Mutations in a minibinder directed against LpoB

The target was the bacterial penicillin-binding protein activator LpoB.

Target sequence: MKTLLTTLALVATLTMLNGCGGPKAFTKGEYDDPTRVELLDDKFNESDMQQMADTTIKAMAACGYIAKAEKPPIVIVERVQNRTQEHIDTVSMTDMIRTALIKTGKVRFVNKEERGTVDEEMDYQHQGEDEDDHAVKARKVKQSSAKRKGHQTGADYILSGALATNIQEVGDDKFIYYKLTMNLTSMETTTIDCTEEKQVRKKYKKRSIGL

Starting minibinder sequence: MIKYPEGFELIKAYKPDENKLVFIFKDENGDEYNVYYDKETEIVSVIFYGDPDDDEDDMPDFDDFVSDEDVKEFFKL

Here is the predicted structure of the unmutated complex.
Amino acid sequence: MKTLLTTLALVATLTMLNGCGGPKAFTKGEYDDPTRVELLDDKFNESDMQQMADTTIKAMAACGYIAKAEKPPIVIVERVQNRTQEHIDTVSMTDMIRTALIKTGKVRFVNKEERGTVDEEMDYQHQGEDEDDHAVKARKVKQSSAKRKGHQTGADYILSGALATNIQEVGDDKFIYYKLTMNLTSMETTTIDCTEEKQVRKKYKKRSIGL
Amino acid sequence: MIKYPEGFELIKAYKPDENKLVFIFKDENGDEYNVYYDKETEIVSVIFYGDPDDDEDDMPDFDDFVSDEDVKEFFKL
Repeated sequence: MKTLLTTLALVATLTMLNGCGGPKAFTKGEYDDPTRVELLDDKFNESDMQQMADTTIKAMAACGYIAKAEKPPIVIVERVQNRTQEHIDTVSMTDMIRTALIKTGKVRFVNKEERGTVDEEMDYQHQGEDEDDHAVKARKVKQSSAKRKGHQTGADYILSGALATNIQEVGDDKFIYYKLTMNLTSMETTTIDCTEEKQVRKKYKKRSIGL
Repeated sequence: MIKYPEGFELIKAYKPDENKLVFIFKDENGDEYNVYYDKETEIVSVIFYGDPDDDEDDMPDFDDFVSDEDVKEFFKL
């Protein structure tokens, strides 16, 4: 401990953090921040992407059509539409949205990617049922453990989203606005039953501080 | 000393690396403002995370939150 000025500044900083009720300083971690250099760039970065996904889905999960359902509704998550002029990893953003929604525990998902594998296993489980003469004798899976055909559940909802931006330059200032809009559309009625929007606003300028 | 707009609370101040400084504020509504300075690029930024509303046009500037002296003090640490 070598300087009173250094110690005083450190104590003041710690006092502000401690005096503000501790848990708030720790729980704003909905945005996983401390190591990302991209926090200072004027692009839509991974931290922005994660923050928007988490907050939008948290709000979406509170929608009555999800929160009050007797059974977790079955949802297809569509790829987020990129309406910005940036190159955005919409696959990653869609994955973050899907992951956030799974973590709520309030929905079930159709696994489109594994449909081929499921179909092959269903065929294996039911092998021999269609042959009158030899089907039962040739059966490879105990019938009581085989899953019934035609009981795969269709989706109840499509979750779709779009990321939009508006960029303005006024004098030395650059303003960047991002808005994520998410819609939950009923497969039965084609109505939008839930909608949520979140925004990130960024203001930048060049500023020399004589250090 | 950090000078910030009335109704704002400083939540955290830290240096992600030797060239960067971050201040995190919340307003009275609990909306978060991230205030950044990058010594290498000499860019300051204010980033707001929240709901869309009609009052989107009056974001505070970097200078409304911190002064040059505040920045200098934090970089001396």

All structures and binding outcomes described here were predicted by computer, and none was measured.

1. The first round introduced p.Leu10Arg into the binder's first strand, where Leu10 had no lasting contact with LpoB. The mutation was expected to hurt, and the starting design remained the current lead. Arg10 did not engage the target either, but the binder shifted: its Tyr37 gained contacts with target Arg207, while its Tyr37 and Lys39 both left target Leu211. Any effect was probably indirect.

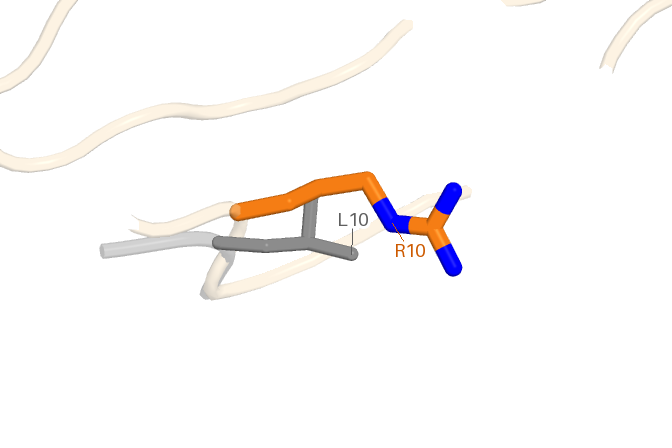
The p.Leu10Arg site, with the old side chain gray and the new one orange; target residues, blue in the close-ups, were too distant to draw here. In every panel, a dashed line is a polar contact in that particular model; the discussion ignores those that don't recur across predictions.

2. Two mutations came together, p.Glu9Lys and p.Tyr36Phe. Binder Glu9, in the first strand, had no steady partner, whereas Tyr36, in the third, lay against target Leu39 and Leu40. The pair was expected to make little difference and was not kept. Lys9 stayed free, and Phe36 retained only the Leu40 contact, suggesting that the tyrosine hydroxyl was dispensable.

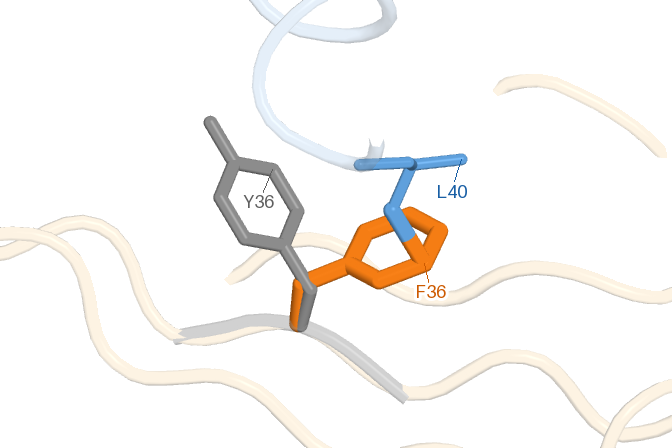
The p.Tyr36Phe mutation beside target Leu40.

3. With p.Asp53Asn, a neutral amide replaced a binder loop carboxylate that formed a salt bridge with target Arg201. Predicted binding was essentially unchanged, and the current lead stood. Asn53 only grazed Arg201, so this salt bridge appeared to contribute little, as is common for ion pairs exposed to water.

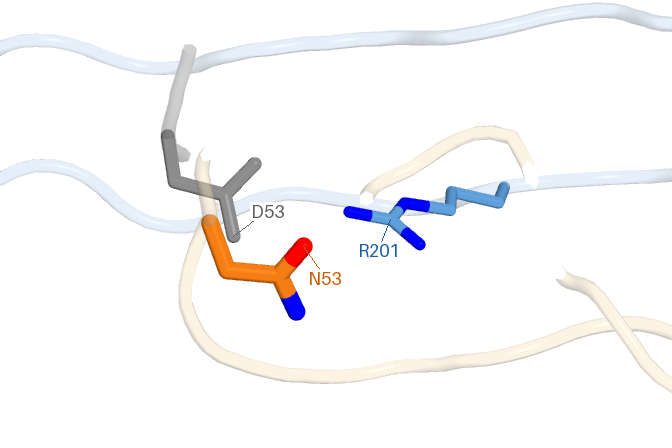
The p.Asp53Asn mutation with target Arg201.

4. The mutation p.Glu9Arg reversed the charge of a first-strand residue with no regular target contact. It was expected neither to help nor to hurt and was set aside. Arg9 also found no steady partner; like the lysine before it, it suggested that this position tolerated either charge.

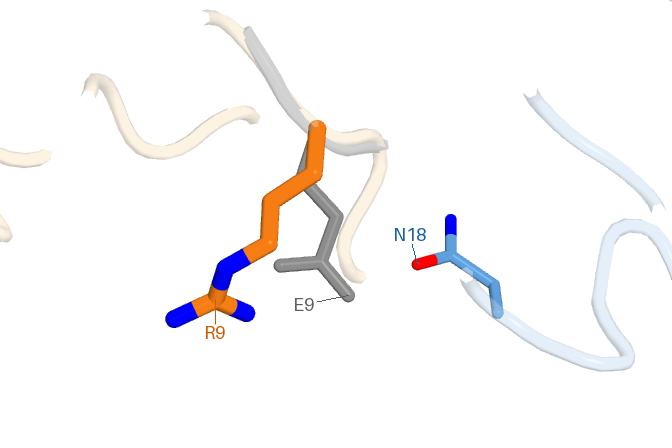
The p.Glu9Arg mutation with target Asn18.

5. This round combined p.Leu10Arg with p.Lys12Leu in the binder's first strand, where Leu10 lacked a target partner and Lys12 just brushed target Lys28. The combination was expected to hurt severely and was dropped. The variant could not be placed reliably on LpoB, so no new contacts could explain the loss. It fared worse than p.Leu10Arg alone, but whether Leu12 would have been harmful by itself remained unknown.

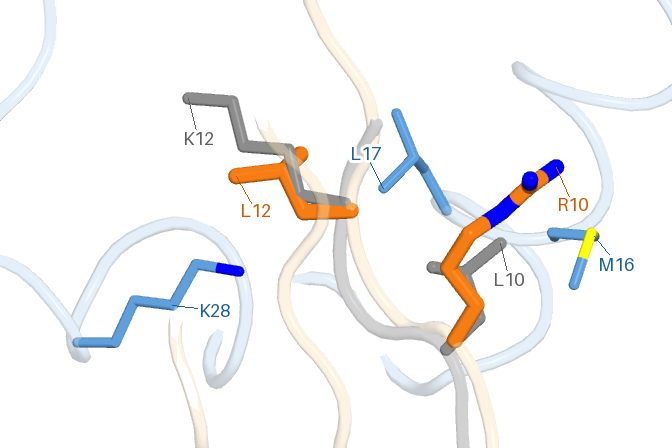
The p.Lys12Leu and p.Leu10Arg mutations overlaid on the earlier design's pose, with target Met16, Leu17 and Lys28.

6. In the second strand, p.Lys20Arg altered a binder residue that rested on target Leu40. No appreciable change in binding was expected, and lysine was retained. Arg20 made only glancing contact with target Val37, while binder Lys12 settled against target Asp32. These small exchanges may have balanced out.

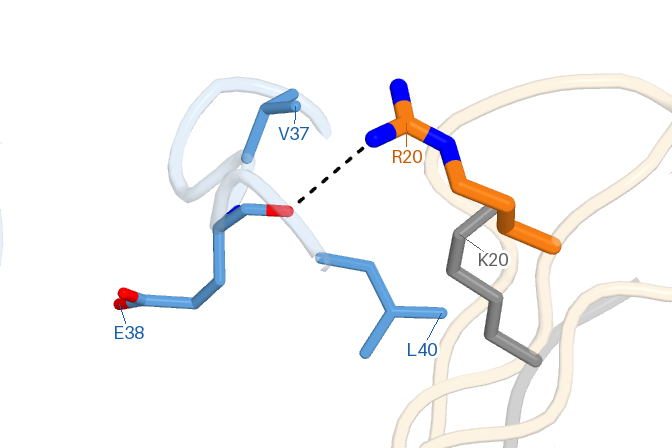
The p.Lys20Arg mutation with target Val37, Glu38 and Leu40.

7. Binder loop residue Glu56, which lightly touched target Tyr177 and Arg201, was shortened by p.Glu56Asp. The expected effect was neutral, leaving the current lead in place. Asp56 lay against Arg201 and formed a salt bridge with it, while binder Pro52 lost its contact with target Gln199. An extra ion pair from this loop thus brought no evident net benefit.

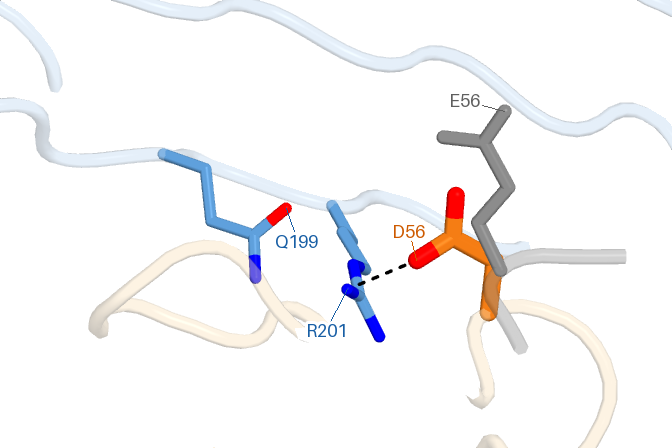
The p.Glu56Asp mutation with target Gln199 and Arg201.

8. The mutation p.Ser45Ala fell in the binder's fourth strand, which paired with a target strand through backbone hydrogen bonds, and Ser45 sat against target Tyr204. It was expected to help, and the variant became the current lead. Ala45 kept the Tyr204 contact, although binder Ile43 withdrew from that ring and binder Lys20 from target Leu40. A methyl group plausibly suited the aromatic surface better than a hydroxyl, which is costly to bury without a hydrogen-bond partner.

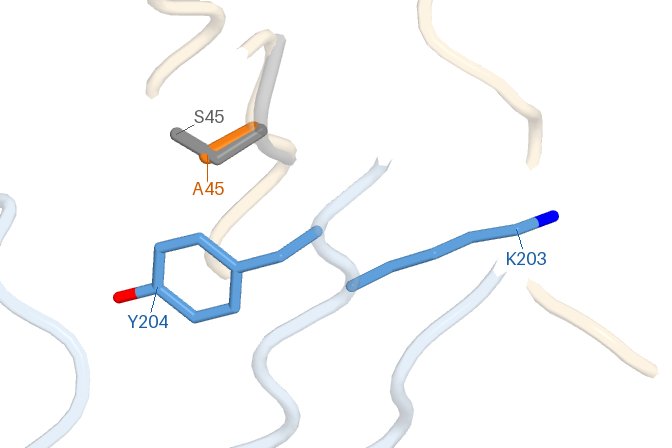
The p.Ser45Ala mutation with target Lys203 and Tyr204.

9. On the Ala45 background, p.Lys39Ser changed a binder loop residue that by then had no stable target contact. Predicted binding stayed level, and the mutation was not carried forward. Ser39 skimmed target Leu211, and binder Asp53 regained its salt bridge with target Arg201, but neither contact seemed to matter much.

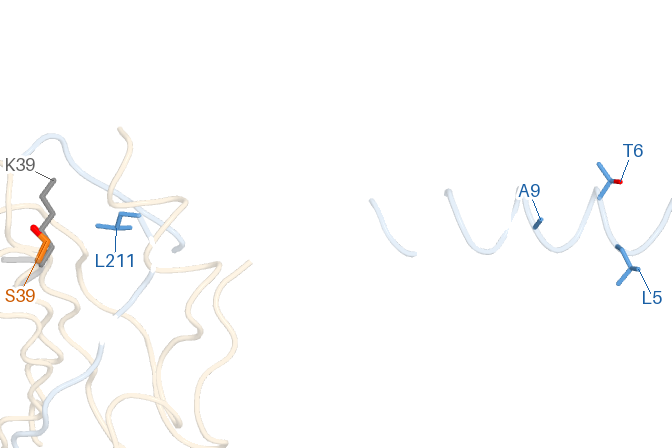
The p.Lys39Ser mutation with target Leu5, Thr6, Ala9 and Leu211.

10. The next round paired p.Asp51Glu with p.Leu77Phe. Binder loop residue Asp51 formed a salt bridge with target Lys198, and the terminal Leu77 leaned on target Phe26. Neither help nor harm was expected from the pair, which was not adopted. Glu51 preserved the salt bridge, whereas Phe77 had no persistent contact, suggesting tolerance both for a longer acid and for a looser chain end.

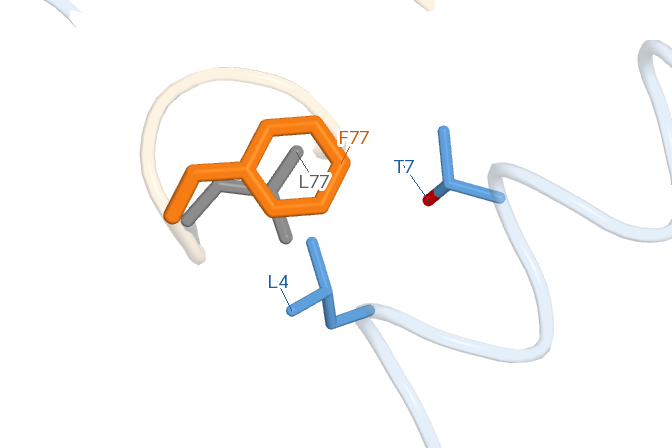
The p.Leu77Phe mutation with target Leu4 and Thr7.

11. Binder Glu18, a loop residue without a steady target partner, was the site of p.Glu18Asp. The variant was expected to bind about as well as the current lead and did not replace it. Although the pose moved, Asp18 remained unengaged, consistent with a conservative exchange outside the interface.

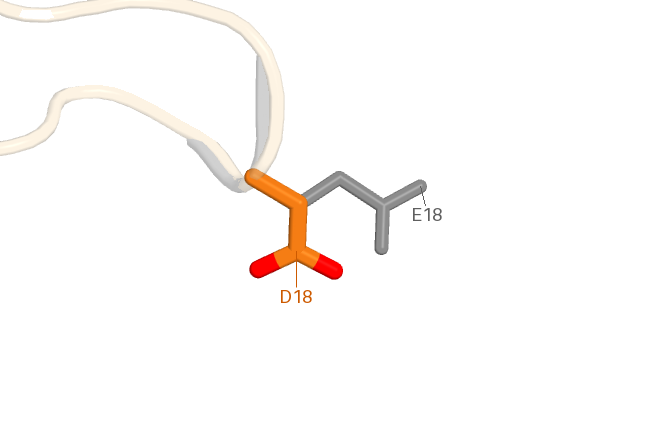
The p.Glu18Asp mutation, with no target residue near enough to draw.

12. A similar shortening, p.Glu32Asp, affected a third-strand residue that made no consistent contact with LpoB. Little change in binding was expected, and glutamate stayed. Asp32 came only marginally within reach of target Gln51, probably too weak an interaction to count.

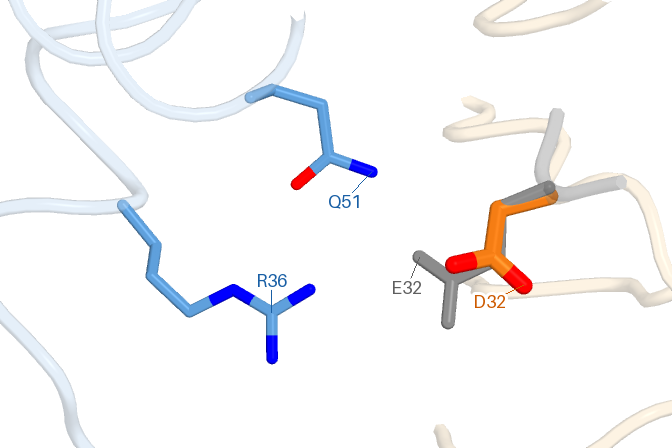
The p.Glu32Asp mutation with target Arg36 and Gln51.

13. Two acidic residues entered through p.Leu10Asp and p.Phe48Asp. Binder Leu10 still had no target partner, while Phe48, in the fourth strand, lay against target Arg201 and shared a backbone hydrogen bond with it. Together the mutations were expected to help, and both passed into the current lead. Binder Asp48 kept both interactions and added a salt bridge to Arg201; Asp10 made no steady contact. As the pose shifted, binder Ile24 met target Arg36, and backbone hydrogen bonding was gained at target Lys198 and Arg201 but lost at Gln199. Charge pairing from a well-anchored strand was a plausible explanation, although neither mutation was tested alone.

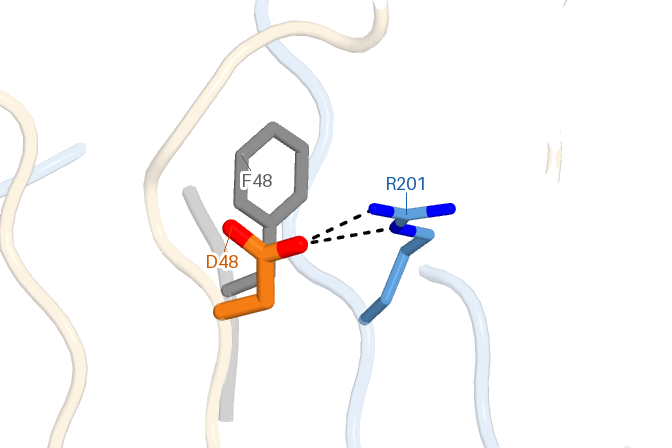
The p.Phe48Asp mutation with target Arg201.

14. This round applied p.Tyr4Gly and p.Tyr14Phe. Binder loop residue Tyr4 scarcely reached target Lys24, while Tyr14, in the first strand, rested against target Tyr31 and Arg36. The pair was expected to leave binding much as it was and was not retained. Gly4 had no stable contact, Phe14 lay on target Val37 in a shifted pose, and binder Tyr36 left target Leu39. Neither the ring at position 4 nor the hydroxyl at position 14 appeared essential.

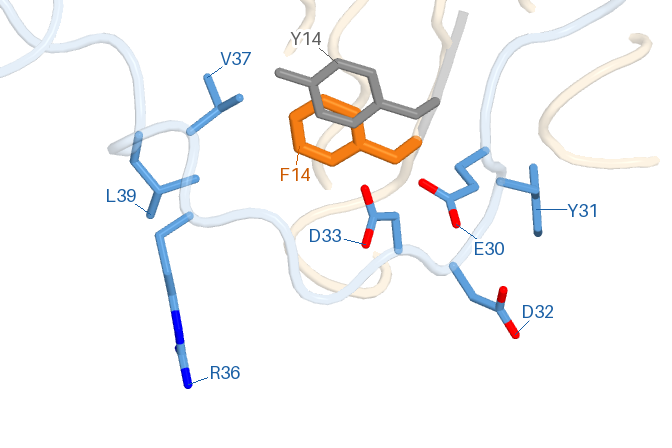
The p.Tyr14Phe mutation among target residues including Tyr31, Asp33, Arg36 and Val37.

15. Glutamine replaced two binder tyrosines in p.Tyr4Gln and p.Tyr37Gln. Tyr4 grazed target Lys24, and Tyr37, in the third strand, nestled against target Ile209 and Leu211. These changes were expected to hurt, so the current lead was kept. Gln4 had no regular partner, and Gln37 traded the nonpolar contacts for a hydrogen bond to target Arg207. The binder shifted, gaining contacts through its Gly50 and Pro52 but losing hydrogen bonds to target Gln51 and Lys206. Since glycine had been tolerated at position 4, loss of the Tyr37 ring was the likelier cause, though it was not isolated.

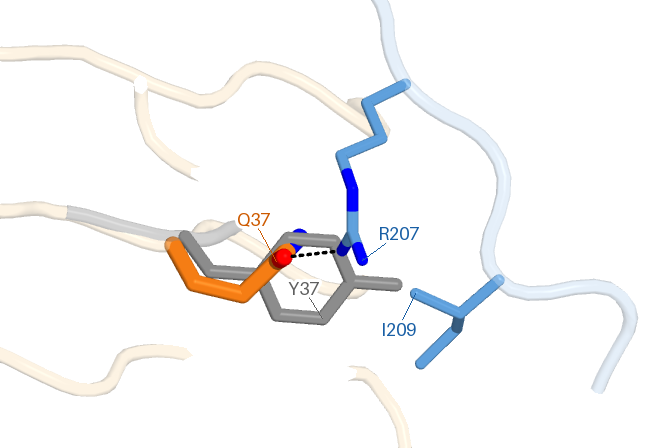
The p.Tyr37Gln mutation with target Arg207 and Ile209.

16. Tested alone, p.Tyr14Phe removed the hydroxyl from the binder ring that contacted target Tyr31 and Arg36. Its expected effect was negligible, and tyrosine remained. Phe14 held on to Arg36 but not Tyr31, suggesting that the ring sufficed for whatever this position contributed.

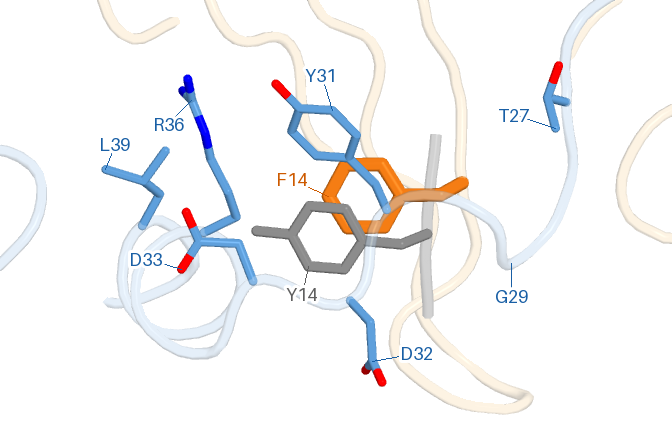
The single p.Tyr14Phe mutation with target residues including Tyr31, Asp32, Asp33 and Arg36.

17. In the third strand, p.Tyr36Ala removed the binder ring that lay against target Leu39 and Leu40. This mutation was expected to help and was incorporated into the current lead. Ala36 still touched Leu40, and the pose adjusted: binder Tyr37 gained a hydrogen bond to the backbone of target Arg207, and binder Ile43 and Pro52 met target Lys206 and Gln199, respectively. Binder Tyr37 parted from target Leu211, and binder Phe62 from target Ile209. Because phenylalanine had made little difference in an earlier paired test, reduced bulk may have been what let the binder seat more favorably.

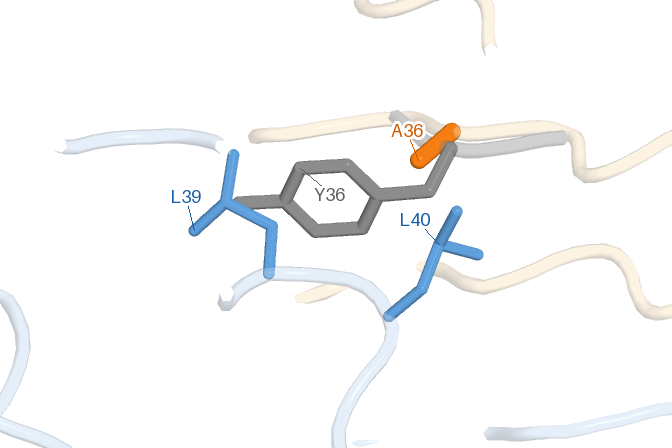
The p.Tyr36Ala mutation with target Leu39 and Leu40.

The best design overall came from round 17 and carried p.Leu10Asp, p.Tyr36Ala, p.Ser45Ala and p.Phe48Asp. It was predicted to bind far better than the starting design, and its interface was modelled with confidence.

Final minibinder sequence: MIKYPEGFEDIKAYKPDENKLVFIFKDENGDEYNVAYDKETEIVAVIDYGDPDDDEDDMPDFDDFVSDEDVKEFFKL

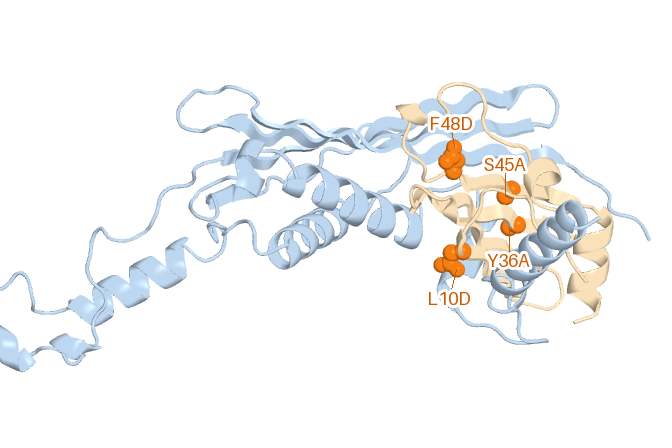
The whole final complex, with LpoB pale blue, the binder pale orange and the side chains that differed from the start shown as orange spheres.

Taken together, the predictions favored a binder whose fourth strand paired with the lysine- and arginine-rich stretch of LpoB from Arg201 to Arg207, through the backbone at binder positions 42, 44, 46 and 48. Along that strand they favored a small nonpolar residue at position 45, against target Tyr204. They also favored an aspartate at position 48, facing target Arg201, although it was assessed only together with binder Asp10. In the final model, binder Asp61, Asp63 and Asp68 supplied further negative charge opposite target Lys203, Lys205 and Arg207. Removing or adding a loop salt bridge at binder position 53 or 56, however, made little difference.

On either side of the paired strands, the preferred design carried a small side chain at binder position 36, against target Leu40, and an aromatic one at position 37, which joined binder Val71 against target Ile209. The predictions argued against arginine at binder position 10, especially together with leucine at position 12, and more tentatively against exchanging the Tyr37 ring for a polar amide.